# Minibinder substitutions against Lactobacillaceae dihydrofolate reductase

A helical serine, surrounded by aromatic binder side chains, marked the modelled site on Lactobacillaceae dihydrofolate reductase. All structures and substitution effects described here came from computation, not experiment.

Target sequence: MLSLIWAEDANHLIGANGQLPWHLPADAKYFRQQTTGHTIIMGKQTWLSIGRPLPKRTNIVLSASLPSVDGVIMMRSLAGLTAYIHDHEEEDLFVIGGVRLYEALLPLADQLLITRIDATFAGDTTMPAIDTTVWQLADVQAHAADEKNQWPYRFETYRRRK

Starting binder: MEYPPVWENARELGLEEIEKKYGIDPDDVELVWYNWEPIGKYITRFKFMFYYEDENGEYDFHVQVLGNKKTGEVKLAYFKMEKV

Predicted structure:
């Protein structure tokens, strides 16, 4: 199963100047719960930000130019990555960013895991609104703001319509 | 998008400090949040939150590093461990 996982604000913002405008610990926990024990797929810039493989996950990086790194499966082309995804379709694979990789892999995705933050932030990087003729909302977990999570949020699961 | 100069050095200093203080392997630590702000012509304040878990519990590490883009130097400015 190929999943795309991201968090966005009320206007589909996912980033500002390469940063998240929010700190939402519940979303970090949700990300770990969904991806731990599985495979994560990221672009070059996401890899350069974290700098090390995320523990307890198979780490795949799409880059034509980065040197090979111990503990990382380096994919050198989108075609090679697509072949890998097809050959591992019985495994759980999660695309974790950035925007260009989400856009490239959206046609292949089976599931979207979207955190909706009930606030608006300033920023420069957005995702398109979900096409509900293609994607069906399958589950919602709504949460109020609390001491550590400054805004209301919900975890939404979308599945591709048959 | 490009990260500010000395970004990698600042992140690695945070991981080194966690290893020095707690004996935790940097490869078992997850960077879960980050931000930065310029605070001078050459100085950027980097802010990190790292996560670690083992059989004893879950831990958040709040780290701030000052990076100097003129000299390439990084210095620890704040460090706090919090058991979740």
């Amino acid at each position: 199963m190929l999943s795309l996982i991201w968090a966005e604000d009320a206007n589909h913002l996912i980033g500002a100047n390469g940063q998240l405008p929010w700190h939402l610990p519940a979303d970090a926990k949700y990300f770990r719960q969904q991806t731990t024990g599985h495979t994560i797929i990221m672009g070059k810039q996401t890899w350069l930000s974290i700098g090390r493989p995320l523990p307890k996950r198979t780490n795949i990086v799409l880059s034509a130019s980065l040197p090979s790194v111990d503990g990382v499966i380096m994919m050198r082309s989108l075609a090679g990555l697509t072949a890998y995804i097809h050959d591992h379709e019985e495994e759980d694979l999660f695309v974790i960013g950035g925007v260009r990789l989400y856009e490239a892999l959206l046609p292949l995705a089976d599931q979207l895991l979207i955190t909706r933050i009930d606030a608006t932030f300033a920023g420069d990087t957005t995702m398109p609104a979900i096409d509900t003729t293609v994607w069906q909302l399958a589950d919602v977990q709504a949460h109020a703001a609390d001491e550590k999570n400054q805004w209301p949020y919900r975890f939404e699961t979308y599945r591709r319509r048959k | 998008m490009e990260y500010p100069p000395v970004w990698e050095n600042a992140r690695e200093l945070g991981l080194e400090e966690i290893e020095k203080k707690y004996g935790i392997d940097p490869d078992d630590v997850e960077l879960v949040w980050y931000n930065w702000e310029p605070i001078g012509k050459y100085i950027t304040r980097f802010k990190f939150m790292f996560y670690y878990e083992d059989e004893n519990g879950e831990y958040d590490f709040h780290v701030q590093v000052l990076g100097n883009k003129k000299t390439g130097e990084v210095k620890l400015a704040y460090f706090k461990m919090e058991k979740v």

Initially, binder Y3, W7 and Y34 lay against this serine, target S49. The binder's first strand ran past target Q19, H23 and R57, while binder E12 and D27 formed salt bridges with target R52.

## R11L

R11L reduced predicted binding, so the starting design remained the current lead. From the first helix, the arginine had hydrogen-bonded to the backbone of target L48 and S49 and rested against I50. Leucine's side chain cannot donate such bonds, a plausible cause, although the mutant could not be placed reliably.

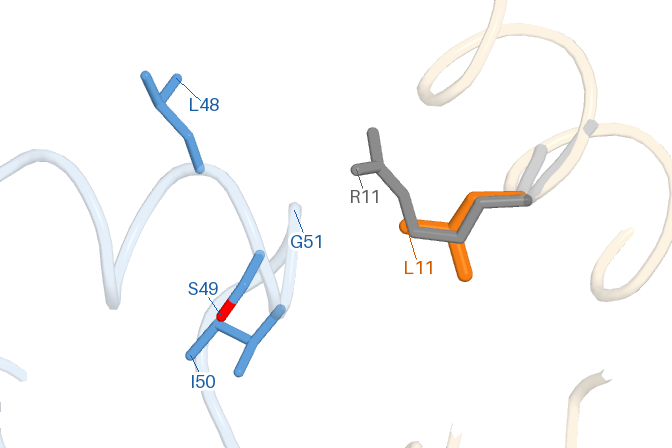
R11L near target L48, S49, I50 and G51, with the old side chain gray, the new one orange and target residues blue. Dashes in these pictures mark polar contacts in a single prediction; the description keeps to bonds found in a majority of the models.

## M49D

Predicted affinity increased greatly with M49D, which became the current lead. In the second strand, methionine's packing against target H23 gave way to a hydrogen bond from aspartate. A short carboxylate probably suited the polar imidazole better.

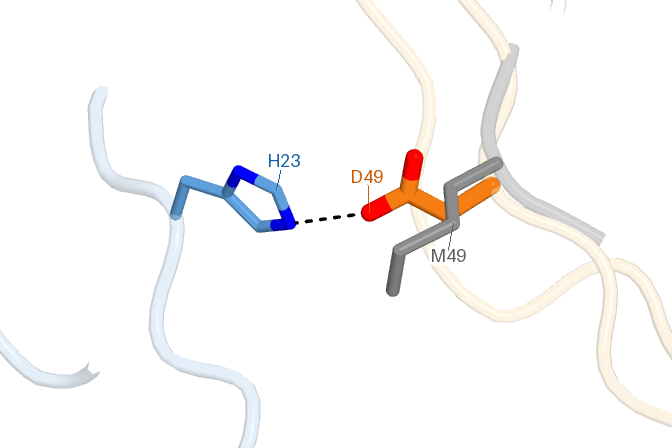
M49D beside target H23.

## E2D and E30G

The E2D/E30G mutant ranked far worse and had no dependable model. Binder loop residue E2 had only grazed target N17, whereas first-strand E30 had contacted L54 and P55 and formed a salt bridge with R57. Glycine would forfeit that bridge and might loosen the strand, but its effect was not isolated.

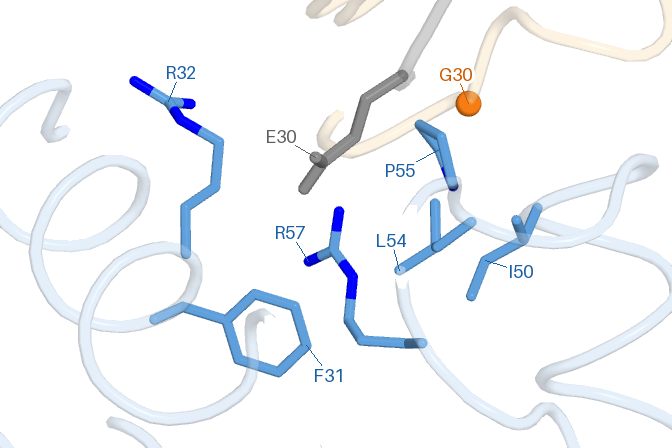
E30G with target L54, P55 and R57.

## E30F and W33Q

Together, E30F and W33Q were predicted to be severely damaging. The mutant's placement was uncertain, but phenylalanine cannot form a salt bridge with target R57. Also removed was the first-strand indole that had hydrogen-bonded to the target W22 backbone and leaned on H23. Either change could have contributed.

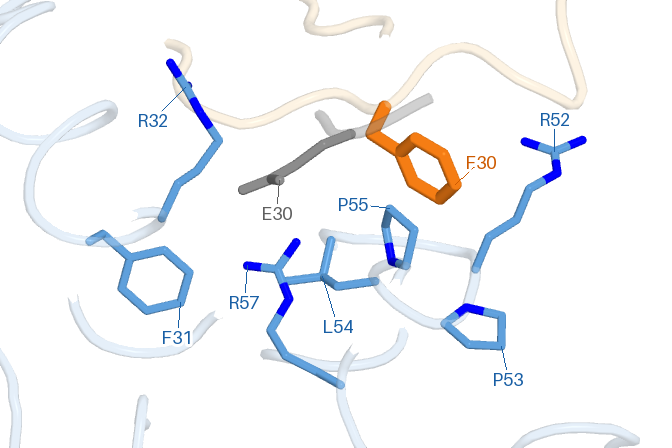
E30F among target R32, L54, P55 and R57.

## D49Q and E82N

D49Q with E82N sharply decreased predicted affinity. Glutamine still hydrogen-bonded to target H23, while the fourth-strand substitution ended a marginal contact with K148. Each removed a negative charge, suggesting that charge mattered beyond hydrogen bonding alone.

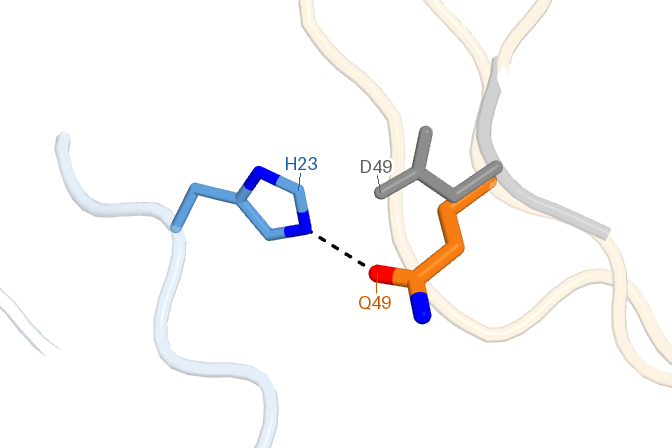
D49Q next to target H23.

## Y3L and N35Y

Predicted binding was improved by Y3L with N35Y, and both were carried forward. In the binder's N-terminal loop, leucine gave up hydrogen bonds to target Q45 and S49 but nestled against L48 and S49. In the first strand, Y35 lay against target Q19, where asparagine had hydrogen-bonded.

Binder R11 also gained contact with target G51, and binder Y34 a hydrogen bond to S49. A closer overall fit may have outweighed the lost bonds.

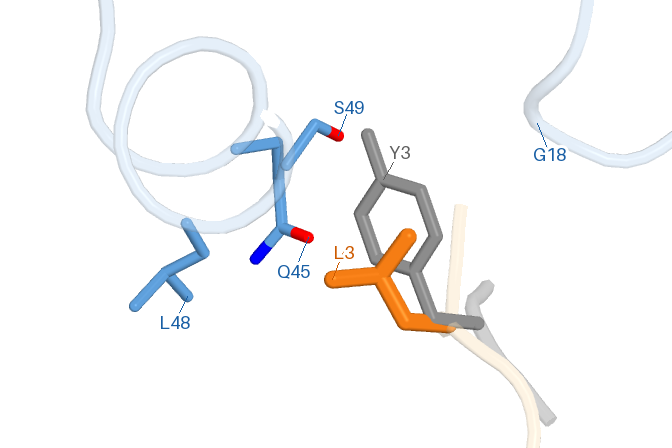
Y3L with target G18, Q45, L48 and S49.

## M1T and W33Q

The M1T/W33Q mutant ranked worse than the current lead. The N-terminal threonine still touched target N17 and G18, and glutamine kept the bond to W22 while hydrogen-bonding to H23. However, binder R11 lost its bond to target S49, and binder E30 its contact with L54. Losing aromatic packing on H23 may also have contributed.

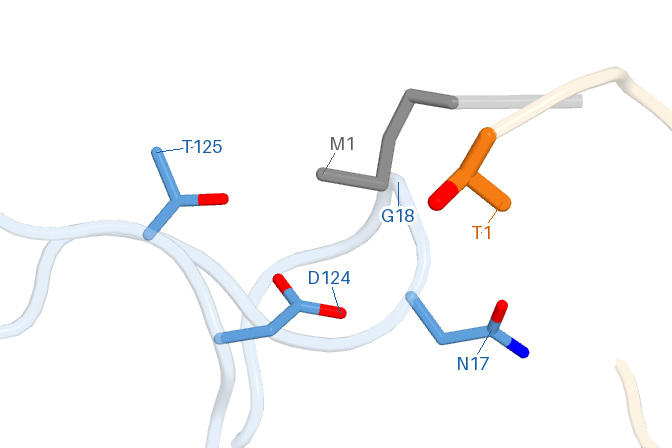
M1T near target N17, G18, D124 and T125.

## W7Q and E30Y

Combining W7Q and E30Y was expected to reduce affinity substantially. First-helix W7 had covered target S49 and bonded to its backbone, whereas glutamine scarcely reached it. Binder Y30 hydrogen-bonded to target P55 and R57 but could not preserve the salt bridge. Binder R11 also lost its bonds to the target backbone, so the damage may have spanned both regions.

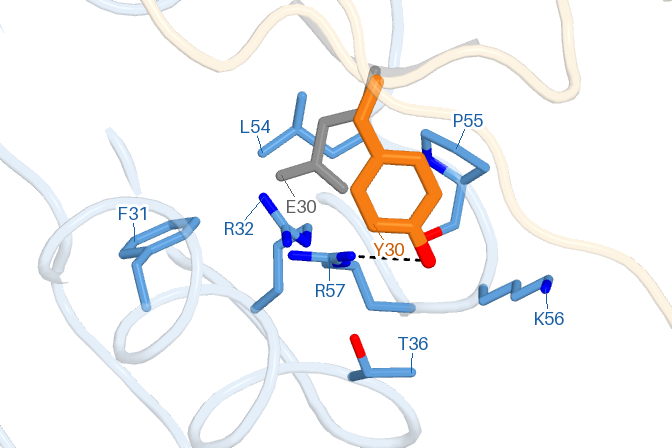
E30Y among target R32, P55 and R57.

## W7Y and V32T

W7Y and V32T were jointly predicted to be advantageous and entered the current lead. Tyrosine retained the packing and backbone hydrogen bond at target S49, and first-strand threonine touched target A28 as valine had. These unchanged contacts did not explain the gain.

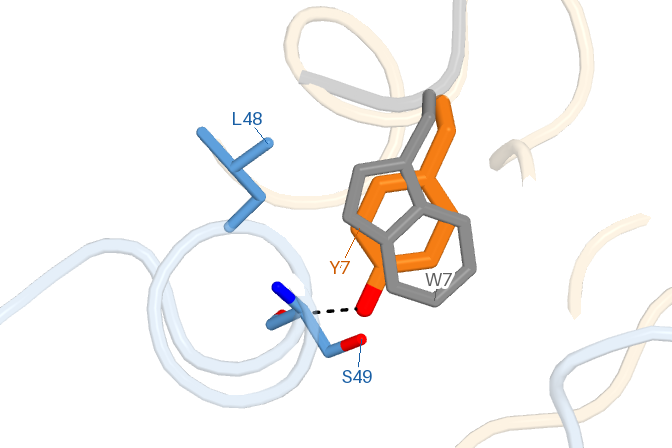
W7Y beside target L48 and S49.

## W36Q

W36Q left predicted binding essentially unchanged and was not retained. This first-strand position stopped packing against target G18 and Q19, and binder M1, L3 and Y34 also lost contacts. Its backbone hydrogen bond to Q19 survived, perhaps explaining why the ring was dispensable.

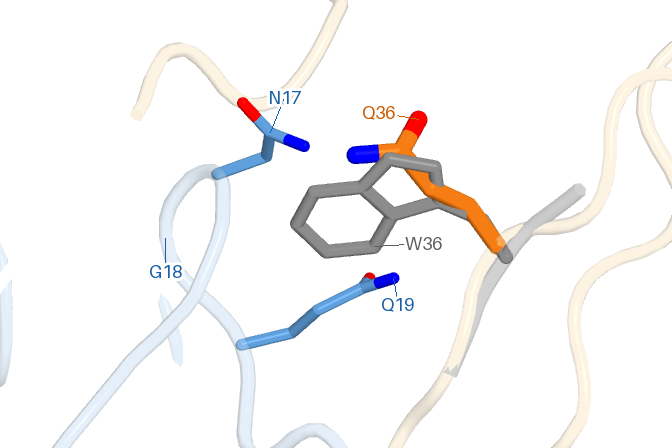
W36Q alongside target N17, G18 and Q19.

## D28R

D28R was predicted to be tolerated, without displacing the current lead. Both side chains merely brushed target P55 from a binder loop, and this peripheral location probably accommodated the charge reversal. Binder T32 lost contact with target A28 at no evident cost.

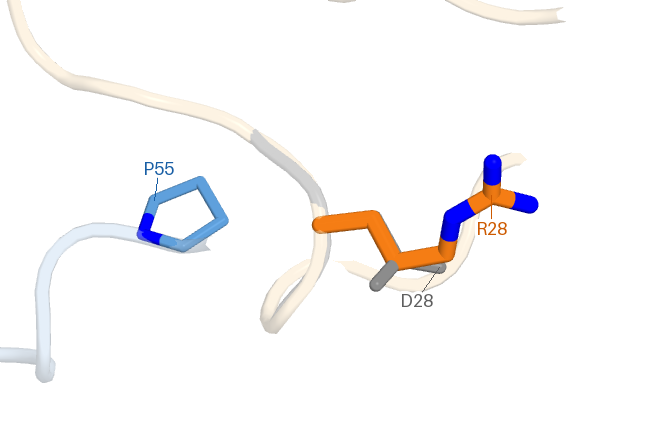
D28R near target P55.

## M1N and W36Q

The M1N/W36Q mutant ranked about level with the current lead, which was kept. Methionine's packing on target G18 became faint contact with N17, G18 and D124, and binder Q36 again preserved the backbone bond to Q19. Neither original side chain appeared essential.

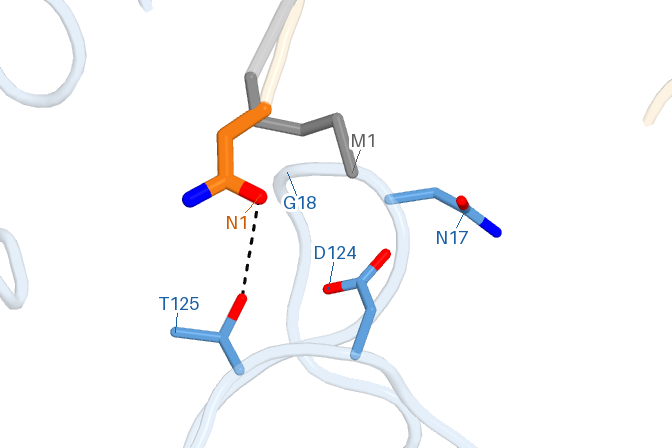
M1N with target N17, G18, D124 and T125.

## W36Y and H62Y

Predicted affinity held steady with W36Y and H62Y, and neither was adopted. Binder Y36 maintained the contacts with target Q19 and added a bond to the N17 backbone, while third-strand Y62 just reached target K148. Loss of the bond from binder Y34 to target S49 may have offset any benefit.

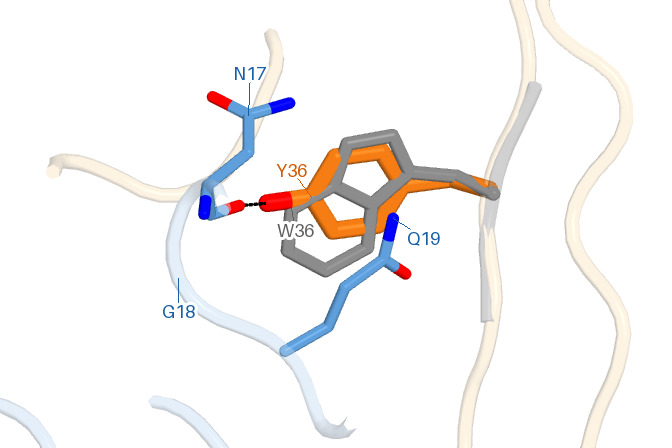
W36Y beside target N17, G18 and Q19.

## E30I and Y51F

Predicted binding was reduced by E30I with Y51F. Isoleucine stayed against target R32 and P55 but lacked the salt bridge to R57, while second-strand F51 contacted R32 as tyrosine had. The missing charge pair was the likelier cause, though the substitutions were not tested separately.

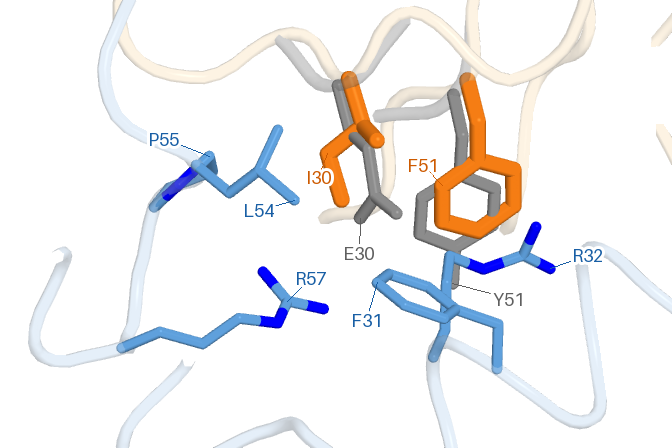
E30I and Y51F with target R32, P55 and R57.

## V29I and Y34N

V29I with Y34N was predicted to be neutral, leaving the current lead in place. Binder loop position 29 remained at the fringe of target P55. Binder N34 lost tyrosine's packing and its bond to the target G18 backbone but still hydrogen-bonded to S49, which may have sufficed.

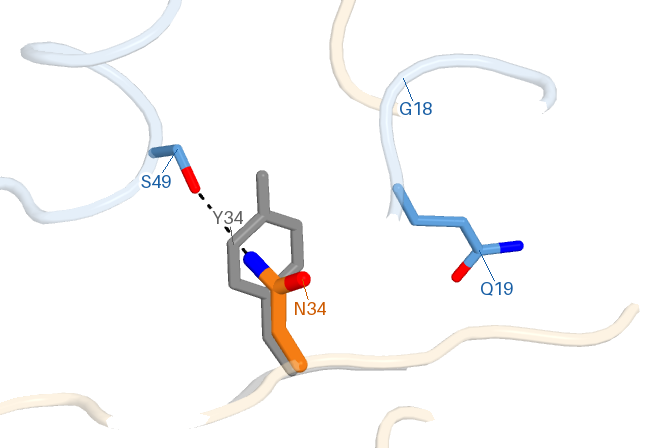
Y34N near target G18, Q19 and S49.

## The final design and the target's preferences

The best design carried Y3L, W7Y, V32T, N35Y and M49D, and ranked far better than the start, with a confidently predicted interface.

Final binder: MELPPVYENARELGLEEIEKKYGIDPDDVELTWYYWEPIGKYITRFKFDFYYEDENGEYDFHVQVLGNKKTGEVKLAYFKMEKV

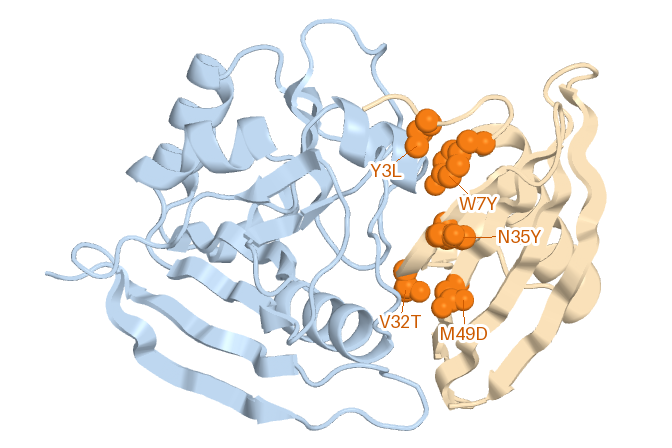
The final complex, with the target pale blue, the binder pale orange and side chains differing from the start as orange spheres.

The predictions favored acidic binder residues facing the target's histidine and basic side chains. The clearest case was D49 at target H23. E30 paired with target R57, and every mutant replacing it ranked worse, though each carried another substitution. Binder E12 and D27 also paired with target R52, E53 with K56, and E82 with K148.

Around target S49, the models preferred R11 for bonding to the backbone and an aromatic hydrogen-bond donor at binder position 7. Paired substitutions supported L3 against target L48, Y35 against Q19 and W33 against H23. Binder positions 1, 28, 29, 34 and 36 accepted some variation, with position 36 always keeping its backbone bond. The predictions argued against neutralizing positions 30 or 49, replacing R11 with a hydrophobic residue, or exchanging the rings at positions 7 and 33 for glutamine.